# Design review: a minibinder for SecC

The target was the zinc chelation protein SecC from Actinomycetes.

Target sequence: MTTKAWPCPCGGETYATCCGELHDGVRQATTAEELMRSRYSAYVRRNANYVFRSWHPRTRPTNVDDDSPVFTRLEILDVVDGGEDDTEGIVEFRAHFMDDGMTGELHERSRFTRKAGRWVYLDALPLE

Starting binder sequence: VPEDLVIEVPPLRVPAPGGRVTAESLRRLGERLLAFFRSRGMSEERLREMARKFREAAEELARQ

A model of the two together, with the target as the first chain:
């Protein structure tokens, strides 16, 4: 069903045609940044299955629980490689959250790599 | 708000809570974030540091 034109949580346009297509498996992320944005949206929407499926098997936890904070805004701070022809990429971001009246942020520099042709999250790098 | 209530354990930063935040709600947030970071592989040393900072902030807020 085509839904209303709700904004994508990641800051893109409409969810249904932005991260929603990735979550539904209609298409795959073509860049590391697109994958990172799709994982952020998956946390916002409590889609633990997508978070797990998009995580490299060597680094992912046994399961992904629905324990993330309530994310409210995403800022992309830097993108290194991760293009359509690359096999590795780095995305540095700040994810803001609000929970029970408290605000905070996560500032992470994340590595992404291709596994069997698909972008997946690998791990976090030191910010220094 | 005292600066020593800011919780900063990279990649996390929670500014000093405002006057409407309770110690109980701060403890609940801490528990949720610890679970979240544990599941993402944060080291036990850093998890203990985070837990300590949340506990200290909640105790300070309870004294106000």
């Amino acid at each position: 069903m085509t839904t209303k034109a709700w904004p994508c949580p990641c800051g893109g346009e409409t969810y249904a045609t932005c991260c929603g297509e990735l979550h539904d498996g209609v298409r795959q992320a073509t860049t590391a940044e697109e994958l990172m944005r799709s994982r952020y949206s998956a946390y916002v929407r409590r889609n633990a299955n997508y978070v797990f499926r998009s995580w490299h098997p060597r680094t992912r936890p046994t399961n992904v629980d629905d324990d993330s904070p309530v994310f409210t805004r995403l800022e992309i701070l830097d993108v290194v490689d991760g293009g359509e022809d690359d096999t590795e990429g780095i995305v540095e971001f700040r994810a803001h959250f609000m929970d029970d009246g408290m605000t905070g942020e996560l500032h992470e520099r994340s590595r992404f790599t291709r596994k069997a042709g698909r972008w997946v999250y690998l791990d976090a790098l030191p910010l220094e | 708000v005292p600066e020593d209530l800011v919780i900063e354990v990279p990649p996390l930063r929670v500014p000093a809570p405002g006057g409407r935040v309770t110690a109980e709600s701060l403890r609940r947030l801490g528990e949720r974030l610890l679970a979240f970071f544990r599941s993402r592989g944060m080291s036990e040393e850093r998890l203990r540091e985070m837990a300590r900072k949340f506990r200290e902030a909640a105790e300070e807020l309870a004294r106000q």

All structures were predicted, and every binding outcome was computed from them rather than measured.

## 1. V14N

With V14N applied, predicted binding was reduced. In the binder's second strand, valine had only grazed target F97, T103 and G104, and asparagine found no stable partner. The binder shifted, losing its L12 packing and the backbone hydrogen bond from P11 to target H107. The starting design remained the template.

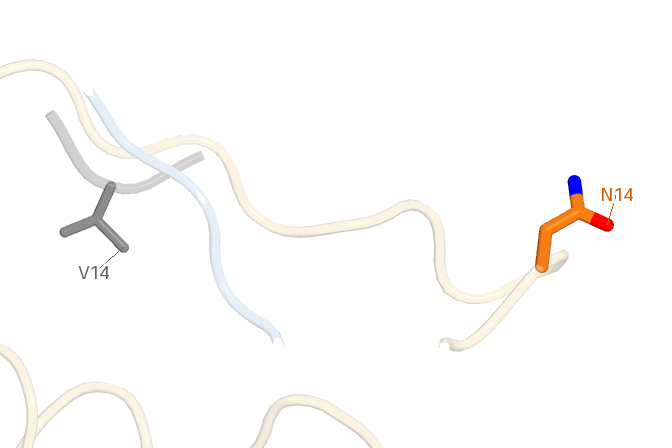
V14N, with the old binder overlaid on the new pose, the old side chain gray and the new orange; target residues, otherwise blue, are too distant to appear. These views use one predicted model apiece and draw its polar contacts as dashes; the discussion ignores those that don't recur across predictions.

## 2. L29P

L29P amounted to a large downgrade in predicted binding. Leucine in the binder's first helix had rested against target D99 and M102, whereas the variant could not be placed reliably. Proline probably both removed that packing and disturbed the helix.

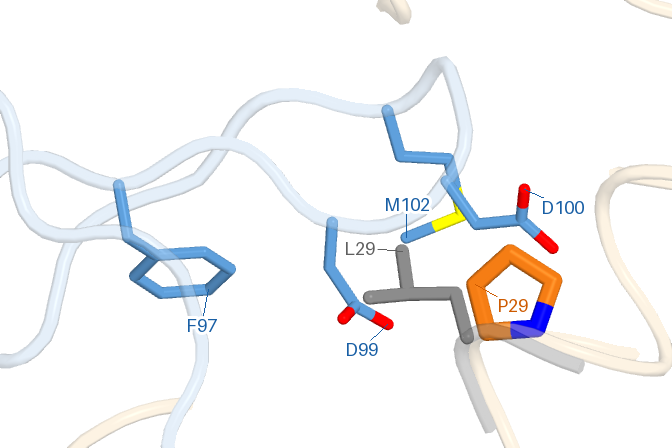
L29P with target F97, D99, D100 and M102.

## 3. L29D

Modelled binding with L29D worsened sharply, again leaving no dependable pose. Aspartate would put a negative charge beside target D99 and the nonpolar M102. Together, the two substitutions suggested that this site needed a hydrophobic residue suited to a helix.

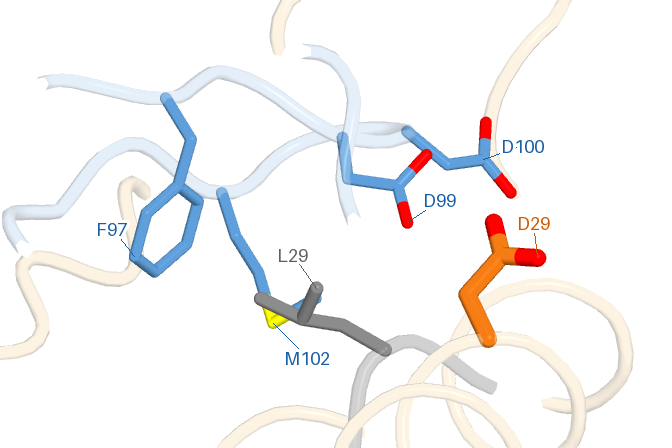
L29D with target F97, D99, D100 and M102.

## 4. L26P

With L26P applied, expected binding fell steeply. This leucine, a turn earlier in the same helix, had also leaned on target M102. The variant's placement was uncertain, so lost packing could not be separated from likely helix damage.

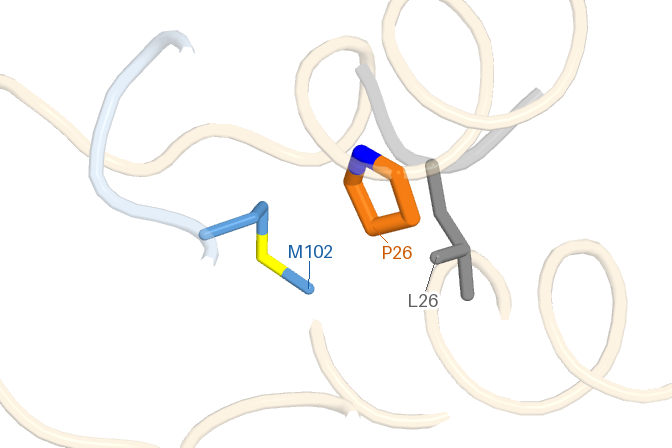
L26P with target M102.

## 5. L12G

L12G counted as a downgrade to predicted binding. The second-strand leucine had covered target F97 and L106, which glycine had no side chain to do. The binder moved, and its D4 and V6 replaced P11 and R13 in backbone pairing with target H107 and E105. Leucine seemed to help set the strand alignment.

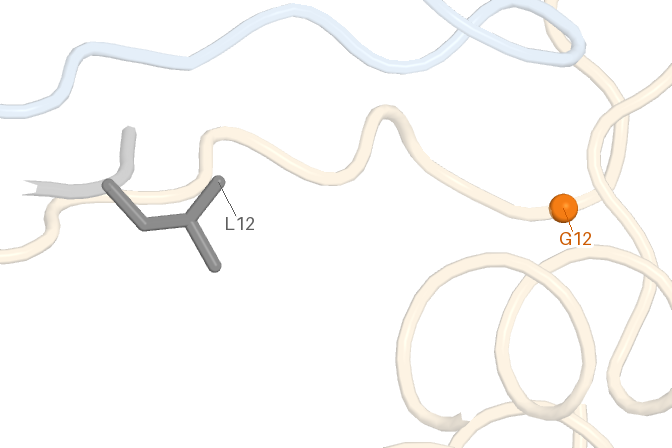
L12G, with the old binder overlaid on the new pose and no target residue near enough to draw.

## 6. L33F

Computed binding with L33F worsened. The first-helix leucine had touched target P69, and phenylalanine reached F97 and D99 as well. However, the pose changed, costing binder L12 its packing and P11 its bond to target H107. Those losses apparently outweighed the local gain.

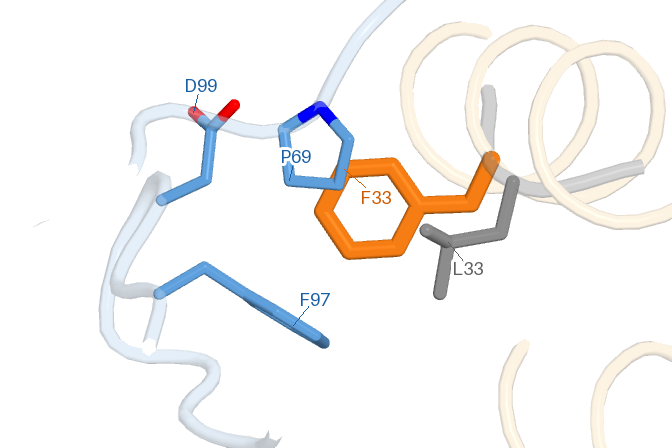
L33F with target P69, F97 and D99.

## 7. P11I

With P11I applied, modelled binding was reduced. In the loop before the binder's second strand, isoleucine kept the backbone bond to target H107 and added packing against L127. Binder L12, L26 and A35 lost contact with target L106, M102 and D67, respectively. Proline's rigidity may have helped seat the wider interface.

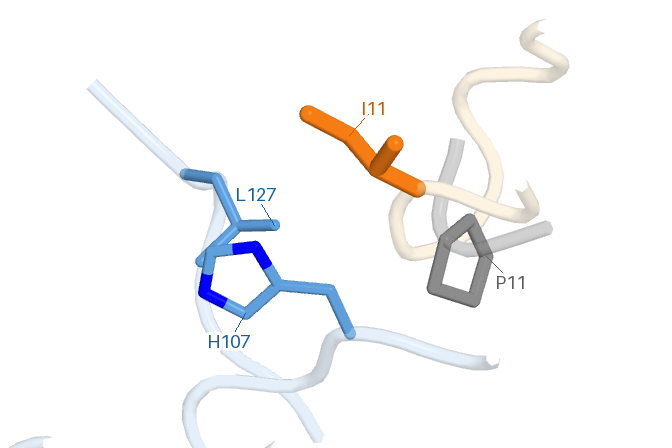
P11I with target H107 and L127.

## 8. V21I

V21I was roughly neutral for predicted binding. The longer loop residue still met target M102 and also reached G101, as suited a conservative hydrophobic exchange. Binder S25 gained a hydrogen bond to target D100, while binder L12 lost target L106. The substitution was not kept.

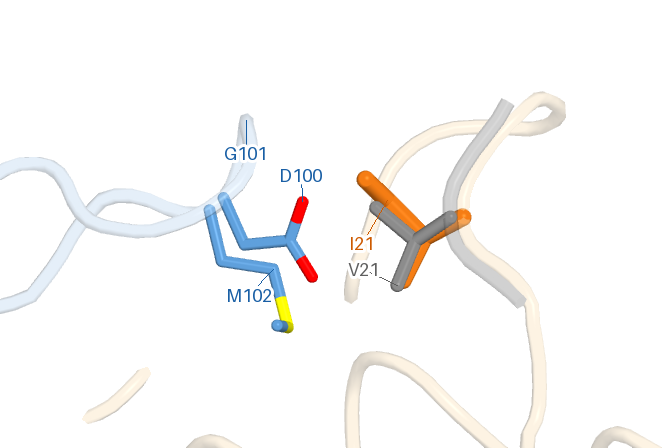
V21I with target D100, G101 and M102.

## 9. L12Y

Predicted binding with L12Y worsened. Leucine's contacts with target F97 and L106 disappeared, and tyrosine formed no lasting replacements. The binder shifted and lost its backbone bonds to target E105 and H107, suggesting that the larger, hydroxyl-bearing ring fitted poorly.

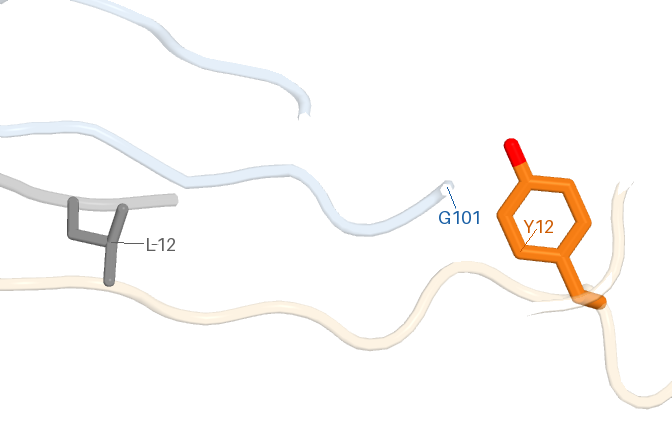
L12Y with target G101, the old binder overlaid on the new pose.

## 10. S39Y

With S39Y applied, computed binding was about the same. Serine in the first helix had merely brushed target P61, while tyrosine lay against both P61 and V64. Binder R32 also gained a hydrogen bond to the backbone of target S68. These additions brought no clear benefit, and the template stood.

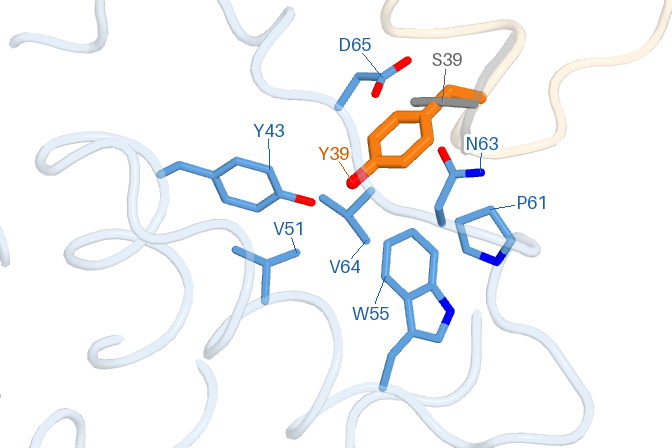
S39Y with nearby target residues, including Y43, W55, P61 and V64.

## 11. R32K

R32K was an upgrade to predicted binding and became the template. Lysine preserved the first helix's salt bridge to target D99 and also packed against that residue, perhaps fitting better than arginine's broader tip. It came near the positive target R46, however, and binder A35 lost target D67, so the contacts explained the gain only partly.

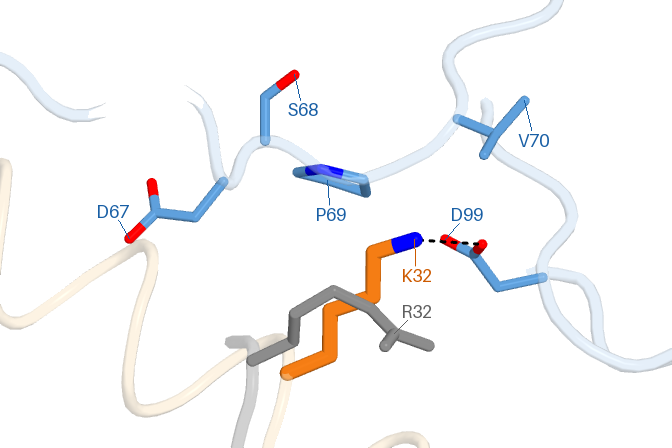
R32K with target D67, S68, P69, V70 and D99.

## 12. L12Y

Modelled binding with L12Y, now on the R32K template, worsened greatly. Tyrosine retained target L106 but lost F97. New contacts from binder A35 and F36 to target D67 and F71, respectively, did not compensate. Both tyrosine variants had given up F97, pointing to that contact as important.

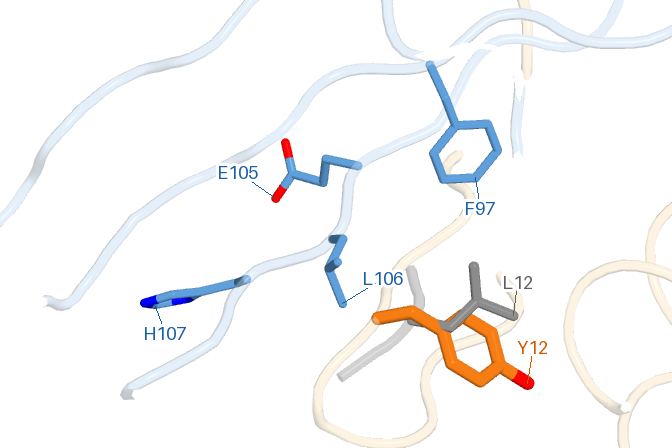
L12Y with target F97, E105, L106 and H107.

## 13. F36L

With F36L applied, expected binding was reduced. The first-helix phenylalanine had spanned target Y43, S68, P69 and L106, but leucine reached only P69. The pose slipped, with binder R13 pairing to target T103 instead of E105. The broad ring probably helped hold the binder in position.

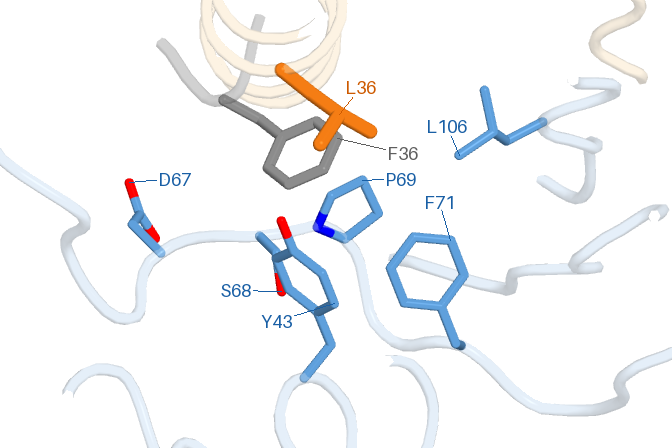
F36L with target Y43, D67, S68, P69, F71 and L106.

## 14. P11K

P11K was a downgrade to computed binding. Lysine formed a salt bridge with target E105, and its backbone bond moved there from H107. Binder R13 switched to target T103, and binder L12 and F36 both lost target L106. The attractive charge pair apparently came with a poorer strand alignment.

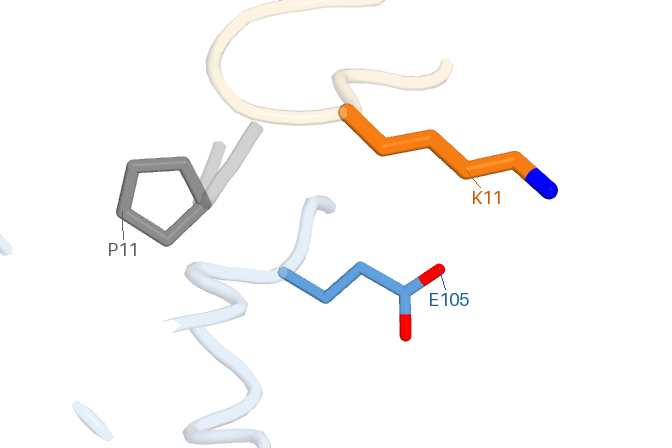
P11K with target E105, the old binder overlaid on the new pose.

## 15. P15E

Predicted binding with P15E improved, and the substitution joined R32K in the template. Proline in the second strand had scarcely met target T103 and G104, whereas glutamate made a backbone hydrogen bond to T103. Binder P11, V14 and A16 gained packing against target L106, F97 and M102, respectively. The benefit may have come from restoring the backbone NH that proline lacks, rather than from the charge, though no other replacement tested this.

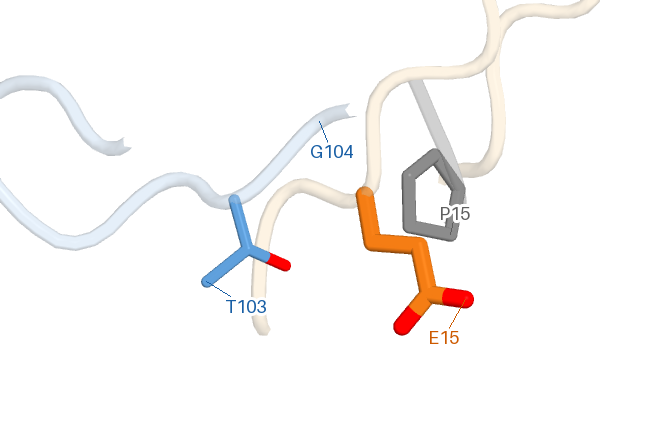
P15E with target T103 and G104.

## 16. L12D

With L12D applied, modelled binding was reduced. Leucine had sat against target F97, while aspartate held no consistent contact, plausibly because charge suited that nonpolar patch poorly. The binder moved, its I7 met target L106 and E108, and its P11 and R13 lost their backbone bonds to target H107 and E105.

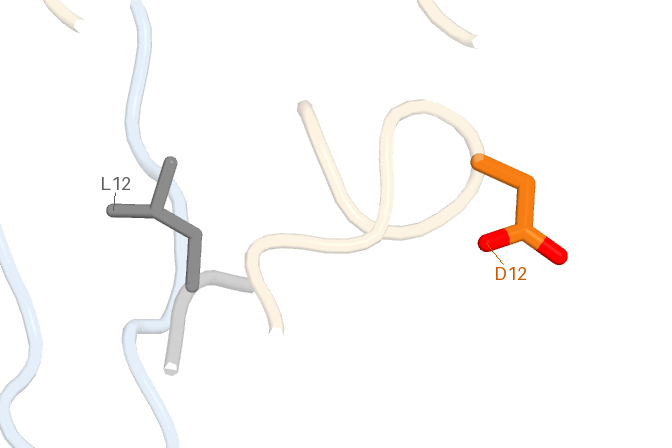
L12D, with the old binder overlaid on the new pose and no target residue near enough to draw.

## 17. L33W

L33W was about neutral for predicted binding and was not kept. Tryptophan retained leucine's contacts with target P69 and F97 and added F71 and L106. Binder F36 traded target D67 and S68 for F71 and L106, and binder S25 lost its bond to target D100. Size alone thus could not explain the earlier L33F result, although the templates differed.

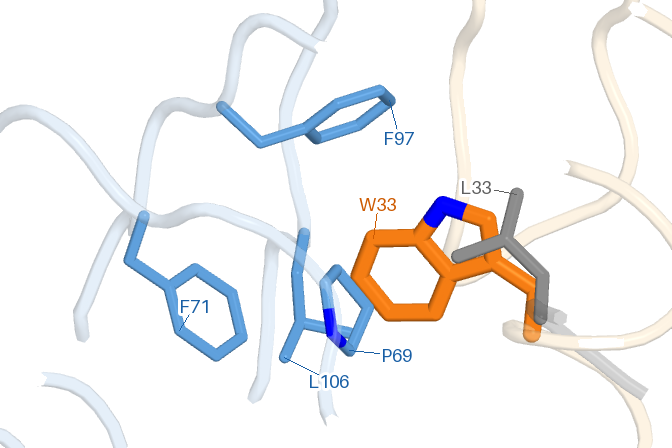
L33W with target P69, F71, F97 and L106.

## Final design and target preferences

The best design carried P15E/R32K. Its interface was modelled with confidence, and its predicted binding was far better than the starting design's.

Final binder sequence: VPEDLVIEVPPLRVEAPGGRVTAESLRRLGEKLLAFFRSRGMSEERLREMARKFREAAEELARQ

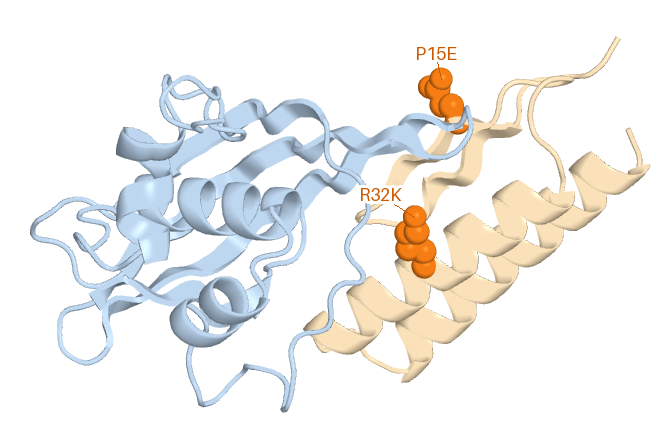
The final complex, with the target pale blue, the binder pale orange and the P15E/R32K side chains as orange spheres.

The predictions favored a binder strand paired with target H107, E105 and T103 through the backbones of positions 11, 13 and 15. Proline was best among the residues tried at 11, but glutamate outdid it at 15. Binder L12, against target F97, was preferred to glycine, tyrosine and aspartate, and the nonpolar V14 was preferred to asparagine.

In the binder's helix, they favored leucines at 26 and 29 against target M102, an aromatic ring at 36 against target Y43 and P69, and lysine at 32 beside target D99. Binder R28 and R40 formed salt bridges with target D100 and E108, and binder F37 met target L106, but none of the three was varied.

The changes to avoid were proline at binder positions 26 and 29, negative charge at 12 and 29, and substitutions that displaced the strand pairing. Larger side chains at 21, 33 and 39 added contacts without improving predicted binding.